Client: The target is a bacterial YlxP-like protein. What is the site like?

Consultant: It is mostly a face of beta strands, bordered by loops and a helix. All the structures and binding effects discussed here come from computer prediction, not laboratory measurement.

Client: The target sequence is: MVVGILTVKLGIPGARSLKEKRKVVRSVKDRVKAKFNASIAEVANHDLHQTATLGVSVVSADAPHADSQLQKILSLINETALVSHVSTELLNINER

The starting minibinder is: SEVERERQGFIEAVAKRVGSAYLEFQLRKAEASGDEEMLAKLADPEYTKAVYREKYPYVKNHLAEKLAKLN

This is the structural model for those sequences.
């Protein structure tokens, strides 16, 4: 069993306030949750108008599927905002 | 703060999802082997709550450490 973890930094150059930024972030979160069985949240840069850092996680039976899901989620996010810094990690969970 | 609350909510949501996936794996294994004792445990809400709290604390710690480095 594998936990996939995606950390992504977004640029939102058109946002003129935290309210406008949060609307874009909410749209991204809603779109990801609608298409994927994933956890997603803003995990850094809450006070910046034009930057958001999102954490995304999936759980899968195997590493290839987890990685494939993360790449699809990243592609969806990249349709909505400028993606600048991407970190992916696969964490093996043993049945103990 | 808002960042701490959102990070903690994310950590808890991931740990909950990991617990759910573990329980589904155990259910499939018990059904395949005919393990009636395990099937009865998996029907008990207290066992499922324990899985969340006890089996995957290292996932929660890993995420907390990873997210702390984003500052």
């Amino acid at each position: 069993m594998v936990v996939g973890i995606l950390t992504v930094k977004l640029g939102i150059p058109g946002a003129r306030s935290l309210k406008e930024k949060r609307k874009v972030v909410r749209s991204v979160k809603d779109r990801v949750k609608a298409k994927f069985n994933a956890s997603i949240a803003e995990v850094a840069n809450h006070d910046l108008h034009q930057t958001a850092t999102l954490g995304v996680s999936v759980v899968s039976a195997d590493a290839p599927h987890a990685d494939s899901q993360l790449q699809k989620i990243l592609s969806l996010i990249n349709e909505t905002a400028l993606v600048s810094h991407v970190s992916t990690e696969l964490l093996n969970i043993n049945e103990r | 703060s808002e960042v701490e609350r959102e990070r903690q909510g994310f950590i808890e949501a991931v740990a909950k999802r990991v617990g759910s996936a573990y329980l589904e794996f155990q259910l499939r294994k018990a059904e395949a082997s005919g393990d009636e004792e395990m099937l009865a445990k998996l029907a008990d809400p207290e066992y499922t709550k324990a899985v969340y709290r006890e089996k995957y604390p290292y996932v929660k710690n890993h995420l907390a450490e990873k997210l702390a480095k984003l500052n």

Binder Leu67, in helix 3, rests against target Val43. Does lysine in its place improve predicted recognition?

Consultant: No, predicted recognition worsens sharply against the starting design, our reference until something beats it. No reliable pose emerges, probably because a charge suits this nonpolar contact poorly.

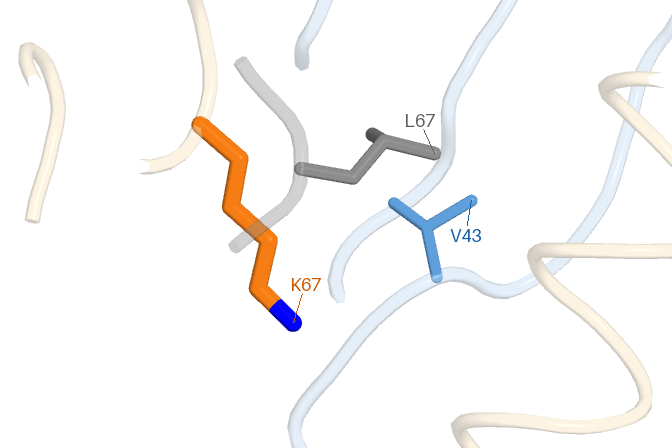
Lysine in place of Leu67, overlaid on the reference pose near target Val43, with the old side chain gray, the new orange and the target blue. Only one of the repeated predictions is pictured each time, with dashes for its possible hydrogen bonds; only those that persist from model to model count as bonds in the text.

Client: Binder His62 hydrogen-bonds to target Glu89 and touches Leu91. Give me a call on arginine there: keep, cut, or indifferent?

Consultant: Cut; modelled binding worsens. Arginine forms a salt bridge with Glu89 and still touches Leu91, so the contacts don't explain the loss.

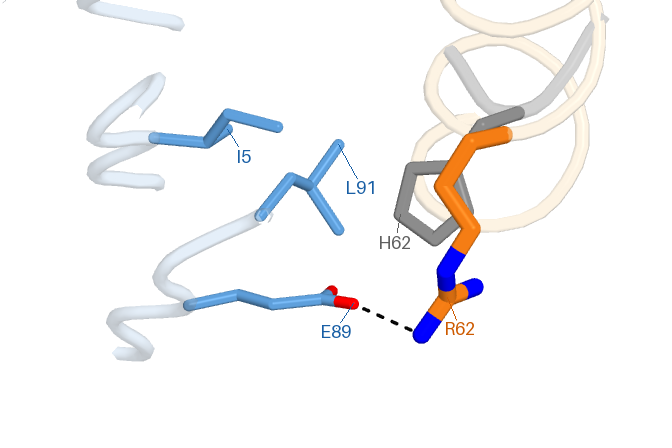
Arginine in place of His62, with target Ile5, Glu89 and Leu91.

Client: Binder Glu6 pairs with target Lys29, hydrogen-bonds to His46 and lies near like-charged Glu42. Do valine in place of Glu6 and asparagine in place of Tyr56, which has no steady contact, make a better binder?

Consultant: No, it's predicted to be about the same. Valine only grazes target Ala41, Glu42 and His46, and asparagine makes no lasting contact. Relief from repulsion may offset the lost polar bonds.

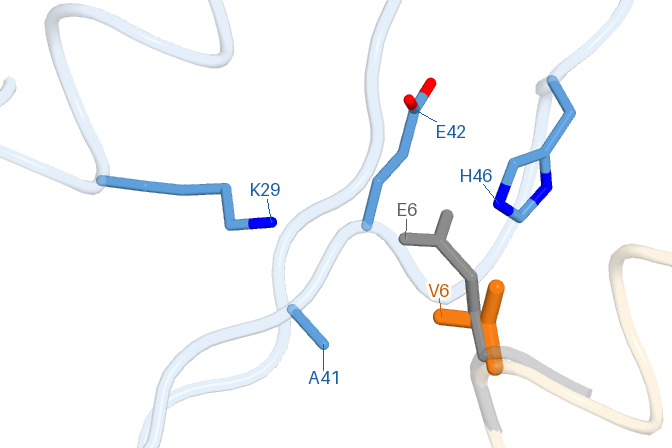
Valine in place of Glu6, with target Lys29, Glu42 and His46.

Client: Binder Phe10 covers target strand residues including Ala41, Val43 and Val56, while binder His62 meets Glu89. Asparagine in place of Phe10 with tyrosine in place of His62 would impair recognition. True?

Consultant: True, predicted recognition is severely impaired, with no dependable pose. Losing the broad aromatic contact is a plausible cause, though neither swap is isolated.

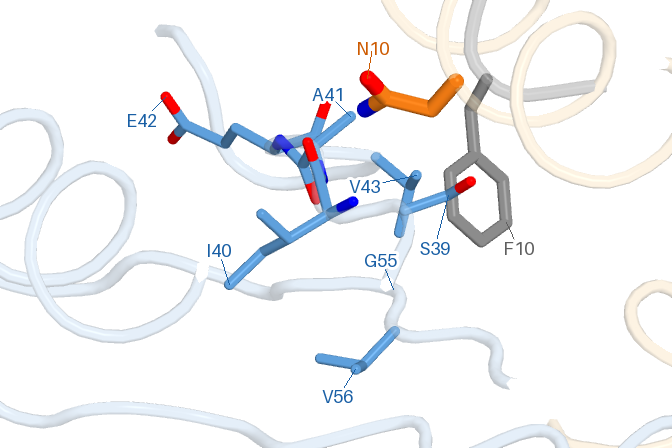
Asparagine in place of Phe10, overlaid on the reference pose near target Ala41, Val43 and Val56.

Client: Binder Leu63 leans on target Ile5. Would predictions class arginine there as affinity-enhancing, affinity-reducing, or neutral?

Consultant: Strongly affinity-reducing in the prediction, which cannot place the binder with confidence. This face of helix 3 again seems to need nonpolar side chains.

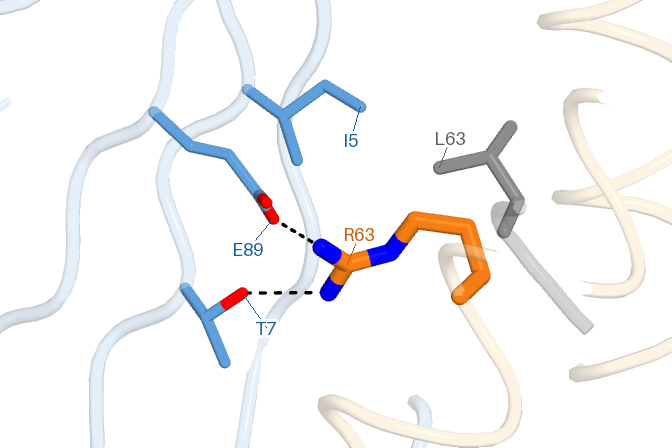
Arginine in place of Leu63, with target Ile5, Thr7 and Glu89.

Client: Binder Arg17 hydrogen-bonds to target Asn37 and Ser39 and touches Ala38 and Val59. I might order the mutant with phenylalanine there. Is it better or worse than the reference?

Consultant: Worse; expected binding drops. The ring lies against target Val3, Ser39 and Ser57 through Val59. That may not repay losing the hydrogen bonds and the Asn37–Ala38 loop contact.

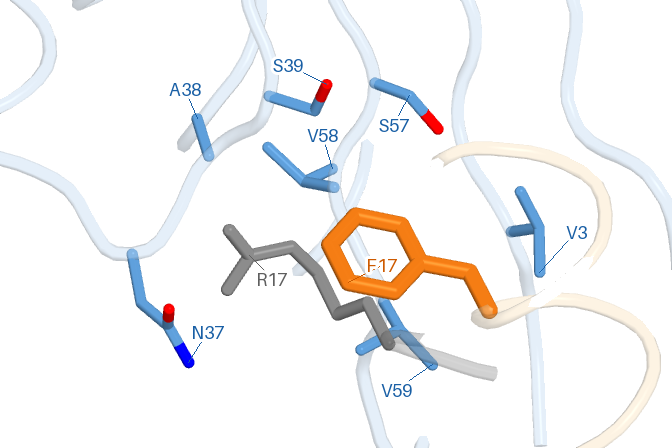
Phenylalanine in place of Arg17, with target Asn37, Ser39 and Val59.

Client: Binder Val14 touches target Ser57. Does tryptophan in its place confer improved recognition?

Consultant: No, computed recognition worsens greatly. Tryptophan reaches target Val3 and Ile5 and hydrogen-bonds to Ser57, but binder Phe10 loses its contact with that serine. The bulky ring may crowd a close fit.

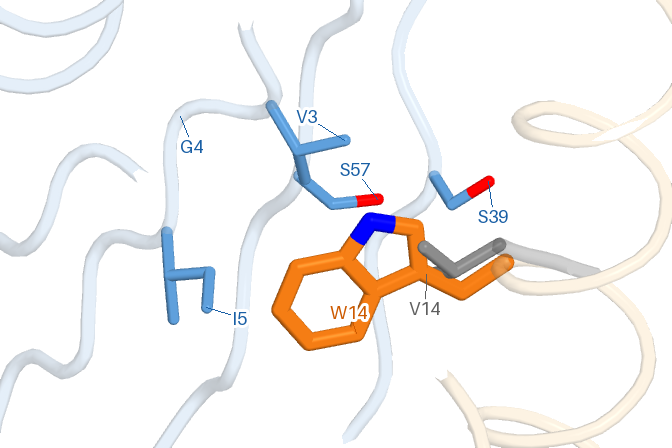
Tryptophan in place of Val14, with target Val3, Ile5 and Ser57.

Client: Take isoleucine in place of Phe10, which spans the target's strands, plus lysine in place of Leu63, which meets target Ile5. Keep, cut, or indifferent?

Consultant: Cut; predicted binding is far worse, and no trustworthy pose remains. The lost ring, the charge at a nonpolar contact, or both could be responsible.

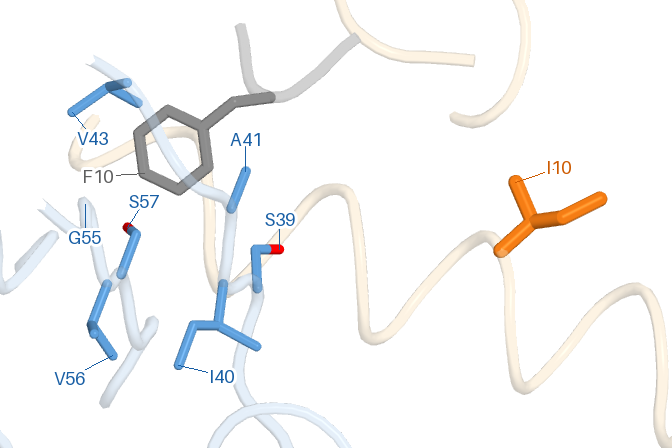
Isoleucine in place of Phe10, overlaid on the reference pose near target Ala41, Val43 and Ser57.

Client: Binder Glu36, in helix 2, has no steady target contact. Does lysine in its place make a better binder?

Consultant: Yes, it's predicted to, and this mutant becomes the reference. Lysine makes no steady contact either, and binder Tyr58 loses touch with target Ile93, so the contacts don't explain the gain.

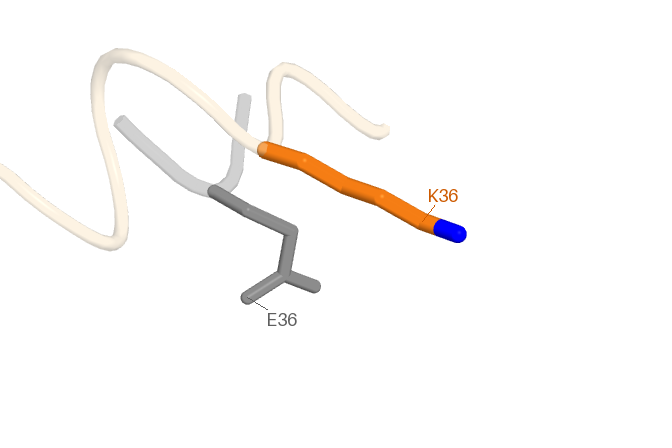
Lysine in place of Glu36, with no target residue close enough to draw.

Client: Binder Arg17 holds target Asn37 through Ser39, while binder Glu24 has no regular partner. Tryptophan in place of Arg17 with lysine in place of Glu24 would impair recognition. True?

Consultant: Not true; modelled recognition improves, and both swaps enter the reference. Tryptophan covers target Asn37 through Ser39, Val58 and Val59, while lysine stays free. Binder Val18 and Tyr22 gain contact with target Ile93. Unlike phenylalanine, tryptophan keeps the loop contact, which may help, although the swaps aren't separated.

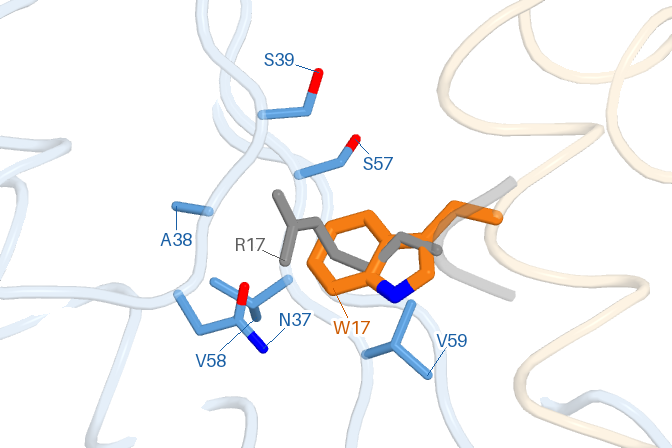
Tryptophan in place of Arg17, with target Asn37, Ala38, Ser39 and Val59.

Client: Binder Phe10 lies across the strands, and binder Lys55 now touches target Ile93 and hydrogen-bonds to Asn94's backbone. Classify tyrosine in place of Phe10 with isoleucine in place of Lys55.

Consultant: Affinity-enhancing, by prediction, and both carry forward. Tyrosine retains most of the ring's contacts and adds hydrogen bonds to target Ser57 and the Val56 backbone. Isoleucine loses the Asn94 bond but gives Ile93 a nonpolar neighbour. Either could contribute.

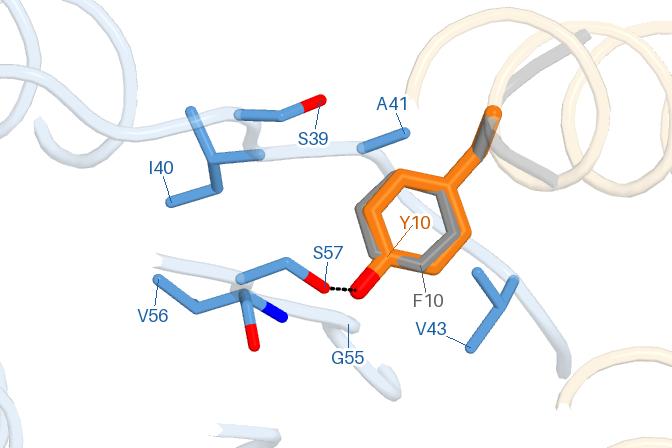
Tyrosine in place of Phe10, with target Val43, Val56 and Ser57.

Client: Binder Glu2 forms a salt bridge with target Arg22, and binder Phe25 touches target Met1 and Ala61. If I order tyrosine in place of Glu2 with histidine in place of Phe25, should I expect better or worse binding?

Consultant: Neither; expect about the same, so the reference stays. Tyrosine rests on target Arg22 and His46, perhaps compensating for the salt bridge, and histidine keeps phenylalanine's partners.

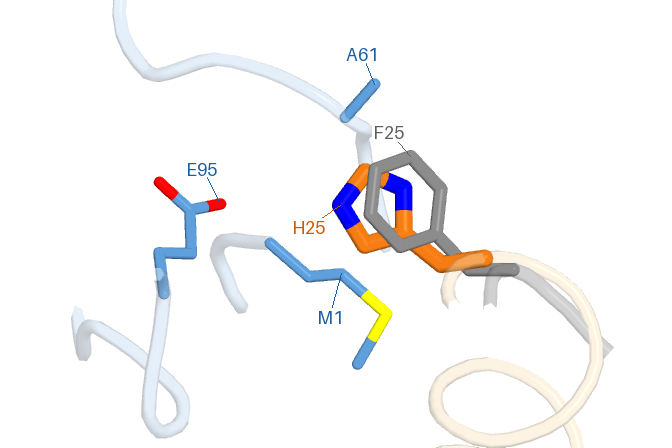
Histidine in place of Phe25, with target Met1, Ala61 and Glu95.

Client: Binder Trp17 spans the target's Asn37 loop and nearby strands, and binder Phe25 meets target Met1 and Ala61. Do asparagine in place of Trp17 and glutamate in place of Phe25 improve recognition?

Consultant: No, predicted recognition worsens. Asparagine offers just a hydrogen bond to target Ser39, and glutamate finds no stable partner. Losing aromatic surface at either position may be the cost.

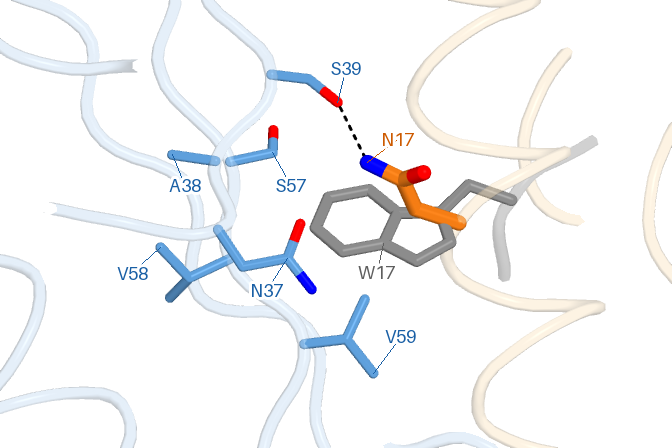
Asparagine in place of Trp17, with target Asn37, Ser39 and Val59.

Client: Binder Glu6 engages target Lys29, Ala41, Glu42 and His46. Binder Tyr22 touches target Met1, Ile93 and Glu95 and hydrogen-bonds to Asn94's backbone. Your call on aspartate in place of Glu6 with leucine in place of Tyr22?

Consultant: Cut; computed binding worsens. The shorter aspartate retains only His46, while leucine keeps tyrosine's packing without its hydrogen bond. That lost bond or the lost Lys29 salt bridge could matter, though the earlier tolerance of valine at position 6 argues against the bridge alone.

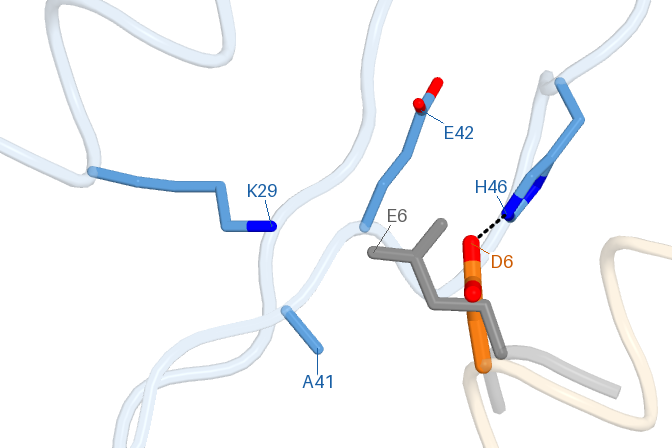
Aspartate in place of Glu6, with target Lys29, Glu42 and His46.

Client: Binder Tyr58 sits against target Leu91 and Ile93. Does serine in its place make a better binder?

Consultant: No, a worse one in the prediction. Serine makes no lasting contact, presumably being too small to reach that nonpolar pair.

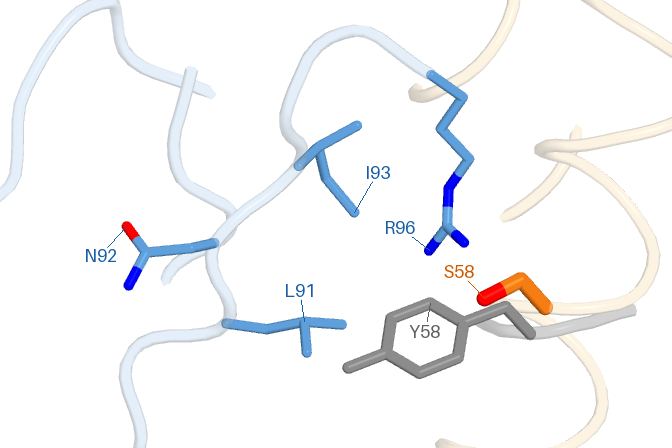
Serine in place of Tyr58, with target Leu91 and Ile93.

Client: Binder Tyr10 hydrogen-bonds to target Val56 and Ser57, while binder Lys24 has no steady partner. Restoring phenylalanine in place of Tyr10 and glutamate in place of Lys24 would impair recognition. True?

Consultant: Not true; predicted recognition stays about level, and the reference stands. Phenylalanine covers much the same surface without those bonds, and glutamate stays free. This hints that binder Trp17 and Ile55 drive their mutants' gains, although the two reversals could offset each other.

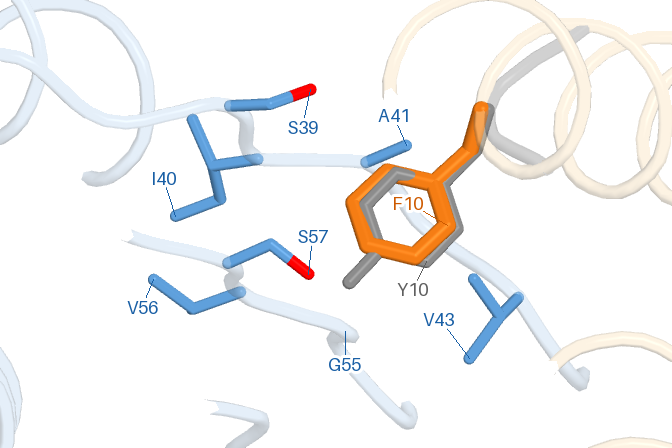
Phenylalanine in place of Tyr10, with target Ile40, Val56 and Ser57.

Client: Which design comes out best overall?

Consultant: The one with Tyr10, Trp17, Lys24, Lys36 and Ile55, predicted to bind far better than the start, with a confidently modelled interface: SEVERERQGYIEAVAKWVGSAYLKFQLRKAEASGDKEMLAKLADPEYTKAVYREIYPYVKNHLAEKLAKLN

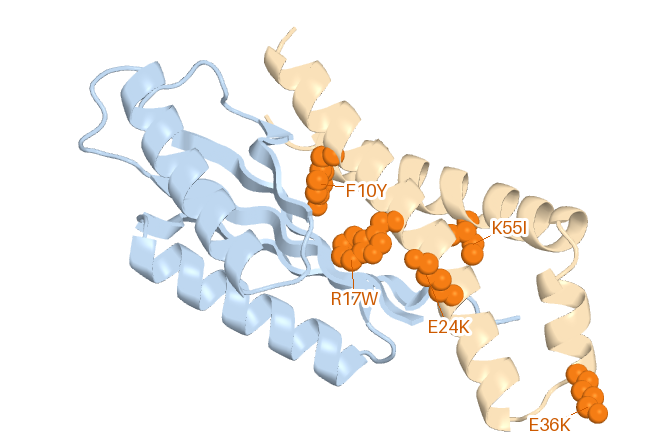
The whole final complex, target pale blue and binder pale orange, with side chains that differ from the start as orange spheres.

Client: What does this target want from a binder?

Consultant: The predictions favor two helices laying nonpolar side chains across its strands. On binder helix 1, that means phenylalanine or tyrosine at 10, compact valine at 14, and tryptophan at 17 reaching the target's Asn37 loop. Glu6 and Tyr22 are reasonable to retain, while positions 2 and 25 tolerate some change.

On binder helix 3, they favor Leu63 and Leu67 against target Ile5 and Val43, Ile55 and Tyr58 against target Ile93, and histidine over arginine at 62. They disfavor positive charge at 63 or 67, great bulk at 14, and a small polar residue at 58. Mutants that strip the ring from 10 or 17 also fare worse, though each carries a second swap.